Designing a nanobody against a DUF374 domain-containing protein

The target is a DUF374 domain-containing protein from Gammaproteobacteria.

Target sequence: MKLFLNTLLMQKLAPTVIGMYVKVLHKTCTVHITGAEQLQAYIDAQQPMLPCYWHQQMTFAIDFLWGLCQQGVKASVLVSPSKDGDIGNAVLKKLGVGVLRGSAHRTGAVAMRDVYLTISKEKCSVGAAVDGPLGPAREAKIGVITLAQLSGAPIIPIANACNHKIHLNSWDNFFLPLPFSTIHTVIGKPLEVEKRMSTEQISELQQQLTDQLNQLSLQAEQQFD

Starting nanobody, numbered sequentially rather than by an antibody scheme: QVQLVESGGGLVQAGGSLRLSCAASGYTGSVKAMGWFRQAPGKEREGVAAMSLDRRVMLYADSVKGRFTISRDKGKNTVYLQMDSLKPEDTATYYCAALRGLGLSPKNAQWGQGTQVTVSS

Structure prediction before any mutation:
Amino acid sequence: MKLFLNTLLMQKLAPTVIGMYVKVLHKTCTVHITGAEQLQAYIDAQQPMLPCYWHQQMTFAIDFLWGLCQQGVKASVLVSPSKDGDIGNAVLKKLGVGVLRGSAHRTGAVAMRDVYLTISKEKCSVGAAVDGPLGPAREAKIGVITLAQLSGAPIIPIANACNHKIHLNSWDNFFLPLPFSTIHTVIGKPLEVEKRMSTEQISELQQQLTDQLNQLSLQAEQQFD
Amino acid sequence: QVQLVESGGGLVQAGGSLRLSCAASGYTGSVKAMGWFRQAPGKEREGVAAMSLDRRVMLYADSVKGRFTISRDKGKNTVYLQMDSLKPEDTATYYCAALRGLGLSPKNAQWGQGTQVTVSS
């Protein structure tokens, strides 16, 4: 009884509380975005993109995706089929950002097909935390590369940093930006992925994406210096 | 119709600074962002910086990151571009733009007359 009631309360209250937190961040935080011009040709052509980021940085990675929606881009966020993902789904629906349930992990063939169809049929960009949901932190999973191969959508590396935040005690040291913080978001060079690639080429691209995301993360942090 | 008047251009030595201003009036409901674009002779007009009118979100071209800052007066319809660590490559006519969405696209932008910035080596 008590555990069931606490779980139900958490499922109803948490999306509302998180939604209010996001609205406060939107009203009080200052966001600087660099490198966005690199996406303009894709936006103009209505070509779907695959924004990729570290799970640690998801709060303002999703804010960036919301900003693309305001430019007329159809965008969804890939959300894990977990309890935390259920909360994220409810929050994103309140914000009007699309949600796809699944992971960027290679093993989910059914989830991969649904994401591919969303990209190809609905011309929808899909954002993903590429080291989630299981980590290890700061290592990109192969699944996003497979999606890029199948869909033809470019991988868009993005990173952000925040000057005032609380770190959670989690596998990726997830951070929650505080109200009235400054955020720097850095967009990297799009990665065009070929349909036919050897296993070695895919592994090299996976490492390249990992390295790019880490470099962009450092660049974002250095803007506070 | 929105009216945009730029000022603050000029000649400056490399490494120097300038601050551009754009006085804007006559906003319509379709204007969602303000931006700065530039056009060097023989080149296409390119986006430099933009900011949303309803949020504190600023976009910058990679070529100007860390050197240029877009800002806005509260209560006034004036948008600024602070340009620091100027390089000869920054030489261009700079245009203020009213934008229908936050971005660095010249599409459907409404333009000012422009102000010349010249950076000597």
């Amino acid at each position: 009884m008590k555990l069931f009631l606490n779980t139900l309360l958490m499922q109803k209250l948490a999306p509302t509380v998180i939604g209010m937190y996001v609205k406060v961040l939107h009203k009080t935080c200052t966001v600087h975005i660099t490198g966005a011009e690199q996406l303009q040709a894709y936006i103009d052509a209505q070509q779907p993109m695959l924004p990729c980021y570290w799970h640690q940085q998801m709060t303002f990675a999703i804010d960036f995706l919301w900003g693309l929606c305001q430019q007329g881009v159809k965008a969804s966020v890939l959300v894990s089929p977990s309890k935390d993902g259920d909360i994220g789904n409810a929050v994103l629906k309140k914000l009007g950002v699309g949600v796809l349930r699944g992971s960027a992990h290679r093993t989910g063939a059914v989830a991969m097909r649904d994401v591919y169809l969303t990209i190809s049929k609905e011309k929808c960009s899909v954002g993903a935390a590429v080291d989630g949901p299981l980590g290890p932190a700061r290592e990109a999973k192969i699944g996003v590369i497979t999606l890029a191969q199948l869909s033809g959508a470019p991988i868009i590396p993005i990173a952000n940093a925040c000057n005032h935040k609380i770190h959670l005690n989690s596998w990726d040291n997830f951070f929650l930006p505080l109200p009235f913080s400054t955020i720097h978001t850095v967009i990297g060079k799009p990665l065009e992925v070929e349909k036919r690639m050897s296993t070695e080429q895919i592994s090299e691209l996976q490492q390249q994406l990992t390295d790019q995301l880490n470099q962009l993360s450092l660049q974002a942090e250095q803007q506070f210096d | 119709q929105v009216q945009l008047v730029e000022s603050g251009g000029g000649l400056v030595q490399a490494g120097g600074s300038l601050r551009l201003s754009c006085a804007a009036s006559g906003y319509t409901g379709s204007v969602k962002a303000m931006g700065w674009f530039r056009q060097a002779p023989g080149k296409e007009r390119e986006g430099v910086a933009a900011m949303s009118l309803d949020r504190r979100v600023m976009l910058y071209a990679d070529s100007v990151k860390g050197r240029f800052t877009i800002s806005r007066d509260k209560g006034k319809n004036t948008v600024y571009l602070q340009m620091d660590s100027l390089k000869p490559e920054d030489t261009a006519t700079y245009y203020c733009a009213a934008l229908r969405g936050l971005g660095l696209s010249p599409k459907n932008a409404q333009w000012g007359q422009g102000t010349q910035v010249t950076v000597s080596s």

Every structure and binding outcome here is computed, not measured.

What happens when the starting nanobody, our first template, takes Arg55Lys and Val57Thr in CDR2 and Ser105Asn in CDR3?

Prediction: binding is essentially unchanged. Lys55 keeps arginine's salt bridge to target Asp63 and its contact with Trp66, but leaves His26. Thr57, shaped like valine, still meets target Val31 and Ile33, while Asn105 adds a hydrogen bond to target Asp44. The template stays.

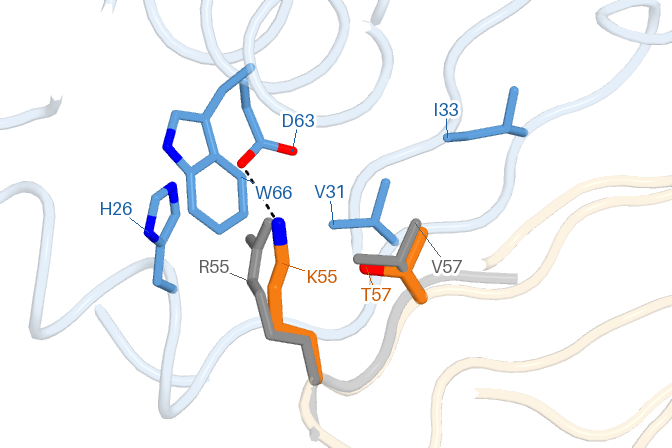
Arg55Lys and Val57Thr near target His26, Val31, Ile33, Asp63 and Trp66, with old side chains gray, new ones orange and target residues blue. Each close-up shows one of several predicted models, with close polar atoms joined by dashes; the text follows the consensus of the predictions, so the two can differ.

What does Met58Tyr do in CDR2?

Prediction: the variant scores level with the template and is set aside. Either residue hydrogen-bonds backbone to backbone with target Val31 and Ile33, a strand pairing that needs no particular side chain. The ring adds contact with target Thr30 and His32, while binder Val57 slips off Ile33.

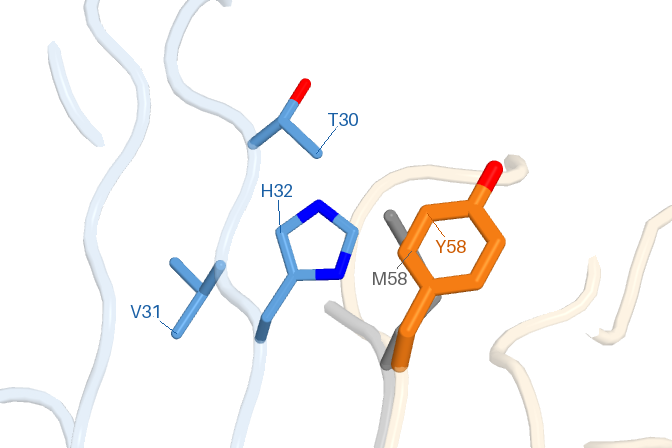
Met58Tyr beside target Thr30, Val31 and His32.

How does Arg55Lys fare alone?

Prediction: affinity decreases. Lys55 still touches target Trp66, but this time loses the Asp63 salt bridge as well as His26. Arginine's broad, flat charged group probably holds that bridge more reliably, so it stays.

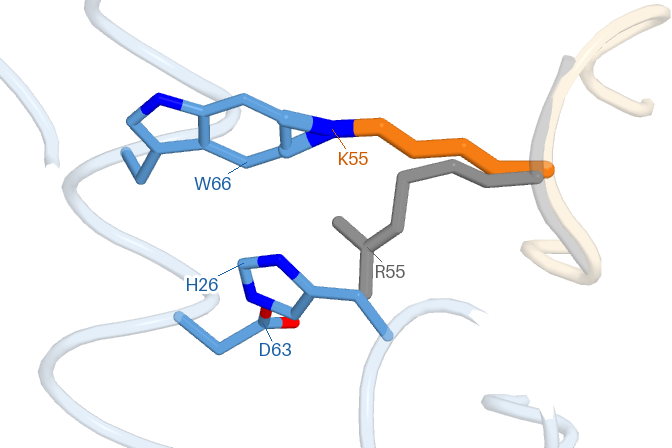
Arg55Lys with target His26, Asp63 and Trp66.

What follows from combining Arg55Val with Leu102Gln and Leu104Ala in CDR3?

Prediction: this variant is inferior by the score. Short, uncharged Val55 loses all of arginine's contacts. Position 102 gives up its backbone hydrogen bond to target Gln71, and Ala104 leaves target Glu37, only grazing Gln40. Any of these could contribute, and none of the edits is kept.

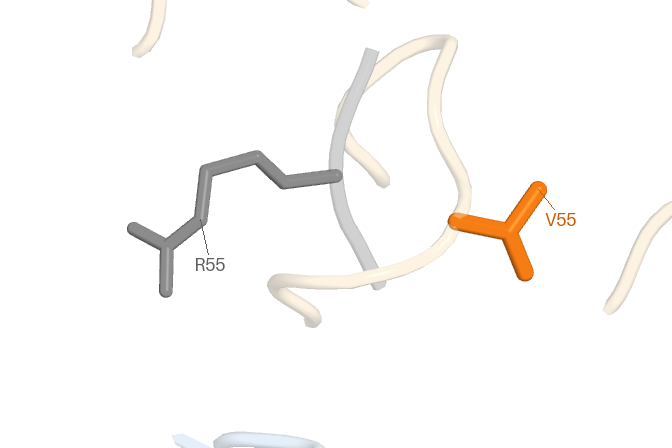
Arg55Val, with the old binder overlaid on the new pose and no target residue near enough to draw.

What is the effect of Ser105Lys?

Prediction: binding holds steady, and the template stands. Lysine lies against target Gln40 as serine did. Elsewhere, binder Arg55 gains a hydrogen bond to the target His26 backbone, while binder Leu102 loses its bond to Gln71.

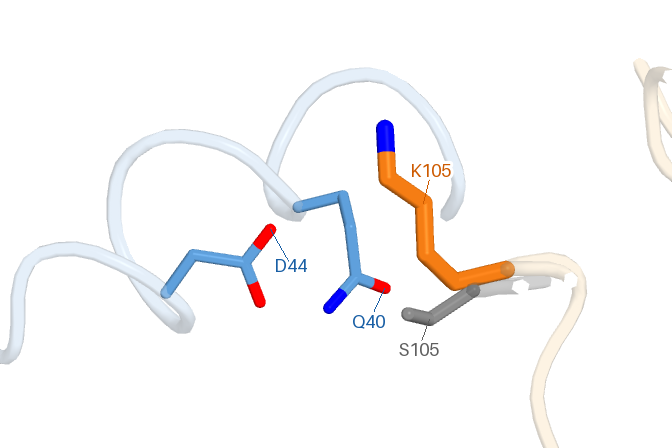
Ser105Lys near target Gln40 and Asp44.

And what of Ser105Leu?

Prediction: there is no clear gain or loss. Leucine also rests against target Gln40. Polar, charged and hydrophobic side chains all fit here, suggesting an undemanding position. Serine remains.

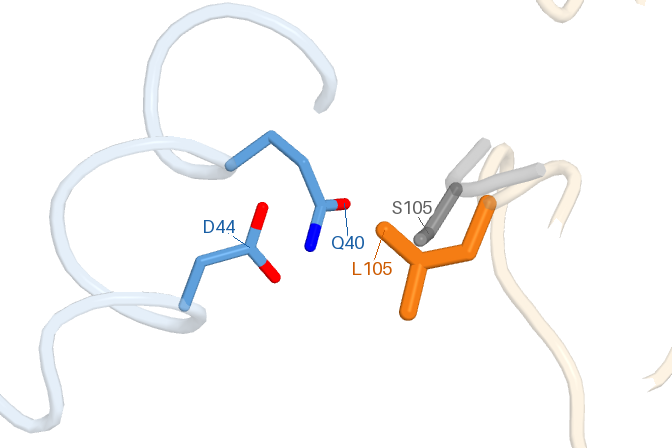
Ser105Leu near target Gln40 and Asp44.

What do Gly101Tyr and Leu102Asp do together in CDR3?

Prediction: binding is improved. Gly101 had no lasting contact, whereas Tyr101 leans on target Gln71. Asp102 preserves the backbone hydrogen bond to that residue, though binder Ser105 leaves Gln40. Covering Gln71 may help, but neither edit is tested alone. This variant becomes the template.

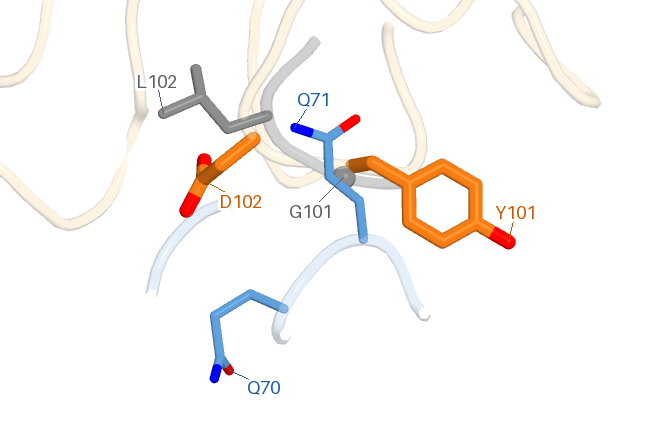
Gly101Tyr and Leu102Asp beside target Gln70 and Gln71.

What happens with Tyr101Ala?

Prediction: affinity is about the same. Alanine still reaches target Gln71, so the ring appears dispensable in this template. Perhaps even a small side chain supplies the contact, or steadies the loop better than glycine. Tyr101 is retained.

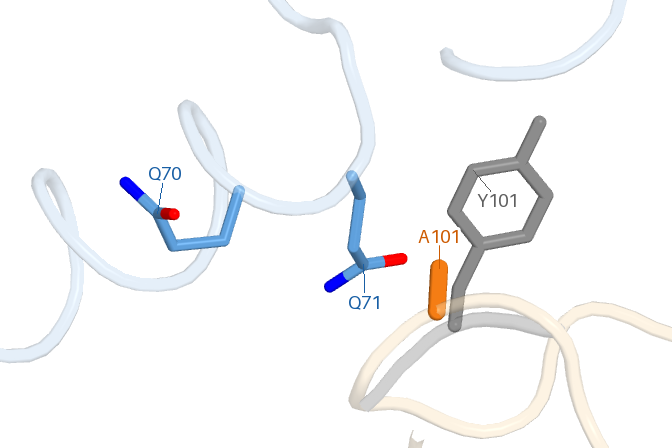
Tyr101Ala beside target Gln70 and Gln71.

How do Leu59Asn in CDR2 and Leu104Glu in CDR3 fare?

Prediction: a large loss, so both are dropped. Asn59 still touches target Ile33, but offers a polar amide to a hydrophobic partner. Glu104 leaves target Glu37, possibly repelled by the like charge, and forms backbone hydrogen bonds with Gln71 and Gly72 instead. Binder Asp102 loses its bond to Gln71, suggesting a rearranged loop.

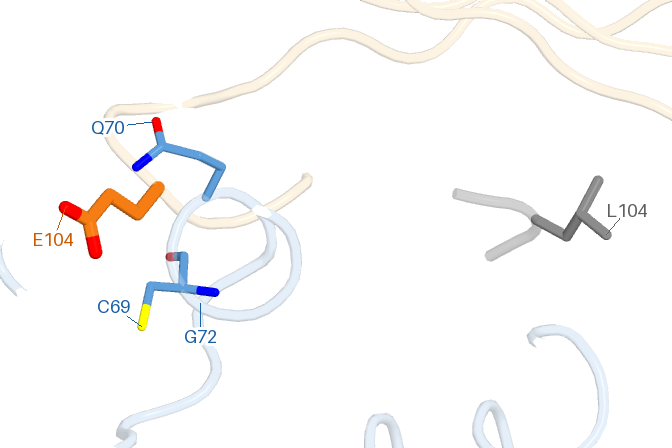
Leu104Glu near target Cys69, Gln70 and Gly72, with the old binder overlaid on the new pose.

What comes of pairing Val57Leu with Leu104Lys?

Prediction: the variant binds far worse and is discarded. Leu57 touches target Val31 as well as Ile33, but Lys104 finds no stable partner where leucine met Glu37. Binder Arg55 also loses Trp66, and Asp102 its bond to Gln71. Added contacts along the target strand apparently cannot compensate.

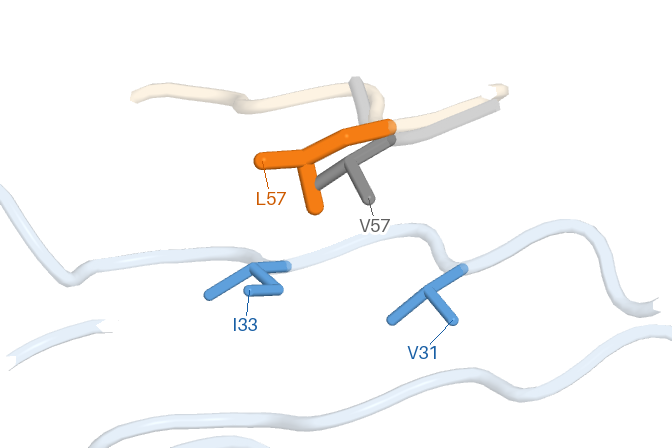
Val57Leu beside target Val31 and Ile33.

What does Gly103Asn do in CDR3?

Prediction: affinity increases greatly. Glycine only brushed target Gln71, while asparagine sits against it and forms a hydrogen bond. Amides suit each other because each can donate and accept such bonds. Binder Tyr101 now reaches Gln70 too, and Ser105 regains Gln40, so the whole loop seems better seated. This is the new template.

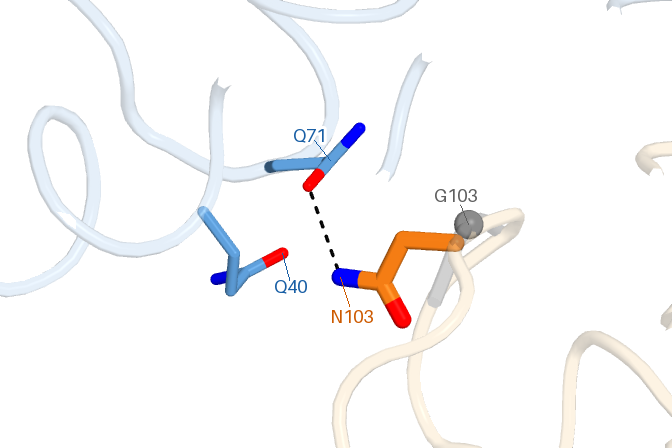
Gly103Asn with target Gln40 and Gln71.

What is the effect of Tyr101Pro?

Prediction: binding is sharply reduced. Proline only skims target Gln70 and Gln71, where tyrosine rested, and binder Leu104 loses Glu37. Since alanine was tolerated earlier, proline's constrained backbone is a likelier cause than its small size. Tyrosine stays.

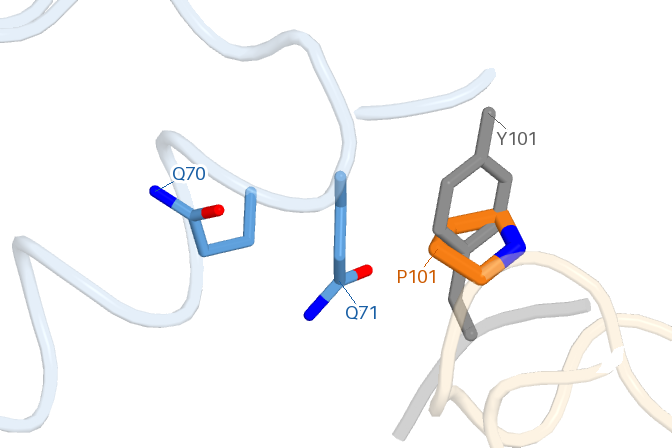
Tyr101Pro beside target Gln70 and Gln71.

What if Tyr101Pro comes with Val31Thr in CDR1 and Leu104Phe?

Prediction: the variant is far inferior by the score and is not adopted. Binder position 31 makes no lasting contact before or after, and Phe104 meets target Glu37 as leucine did. Pro101 loses both target glutamines, and binder Arg55 loses His26 and its Asp63 salt bridge. Proline could account for much of this, given its result alone.

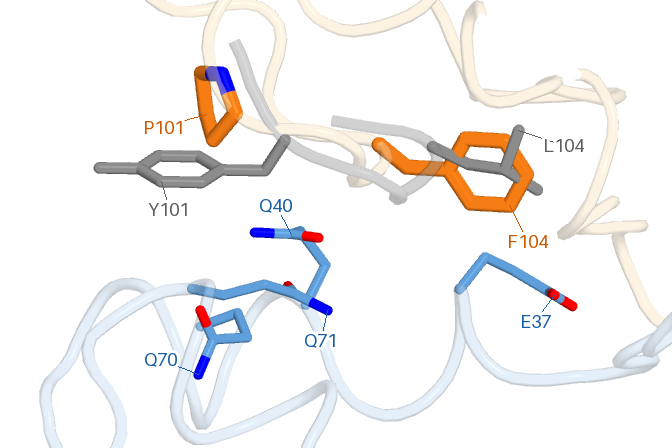
Tyr101Pro and Leu104Phe with target Glu37, Gln40, Gln70 and Gln71.

How does the template respond to Asp54Gly in CDR2, with Asp102Leu and Leu104Tyr?

Prediction: a gain, and all these edits are carried forward. Position 54 stays clear of the target, and position 102 only grazes Gln71 with either side chain. Tyr104 keeps target Glu37, extends to Ala36 and makes a backbone hydrogen bond to Gln40. Binder Asn103 and Ser105 form new interactions with Gln40 too. The contacts point toward tyrosine, though its share is not isolated.

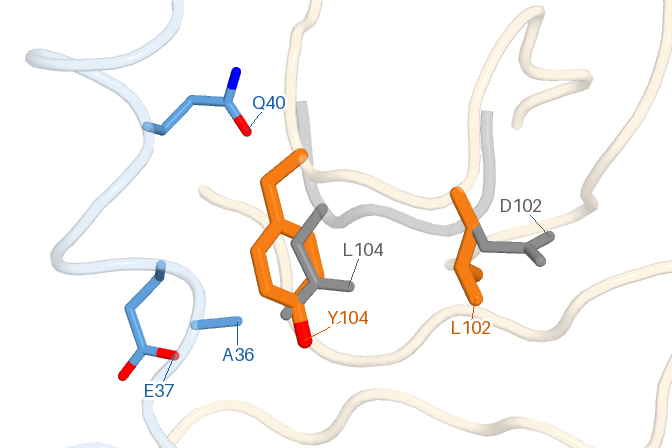
Asp102Leu and Leu104Tyr with target Ala36, Glu37 and Gln40.

What does Tyr104Lys do?

Prediction: affinity decreases steeply, so tyrosine stays. Lysine forms a salt bridge with target Glu37, but loses Ala36 and the hydrogen bond to Gln40. The new interactions of binder Asn103 and Ser105 with Gln40 disappear too. A broad ring against this helix seems worth more than a charge pair.

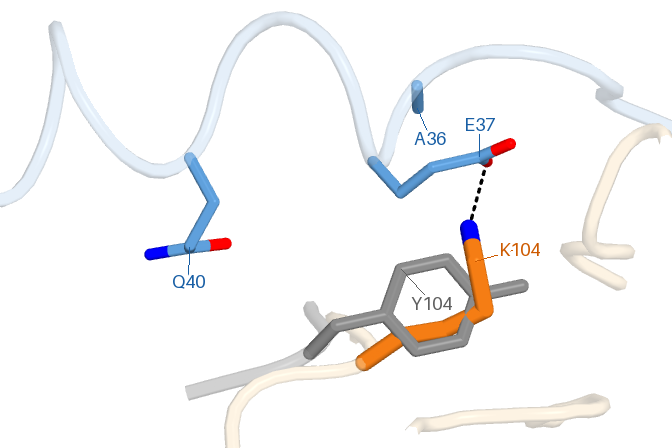
Tyr104Lys with target Ala36, Glu37 and Gln40.

The best design overall carries Asp54Gly, Gly101Tyr, Gly103Asn and Leu104Tyr, with position 102 back to leucine. It is predicted to bind far better than the starting nanobody, with a confidently modelled interface.

Final sequence: QVQLVESGGGLVQAGGSLRLSCAASGYTGSVKAMGWFRQAPGKEREGVAAMSLGRRVMLYADSVKGRFTISRDKGKNTVYLQMDSLKPEDTATYYCAALRYLNYSPKNAQWGQGTQVTVSS

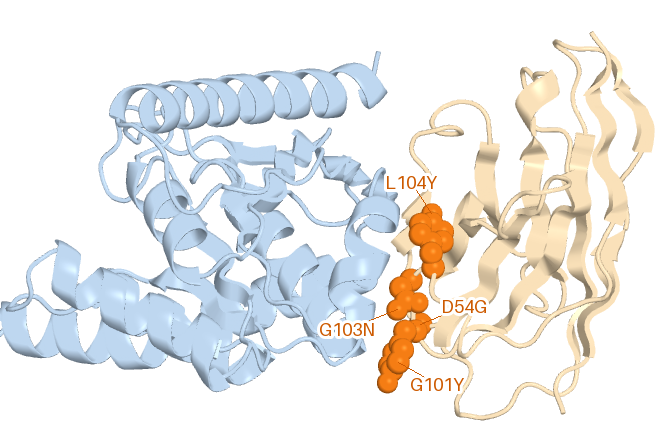
The final complex, with the target pale blue, the binder pale orange and side chains that differ from the start as orange spheres.

The predictions favor a binder whose residues 56 to 60 pair with the target strand around Val31 and Ile33, with hydrophobic Val57 and Leu59 alongside. They favor arginine at binder position 55, bridging to target Asp63 and touching His26 and Trp66. In CDR3, they favor asparagine at 103 to bond with target Gln71, and a large uncharged side chain at 104, with tyrosine covering target Ala36 and Glu37. Tyrosine suits binder position 101, although alanine served in an earlier template, and positions 58 and 105 appear tolerant. The predictions argue against proline at 101, a charge at 104, and edits that break the salt bridge from position 55.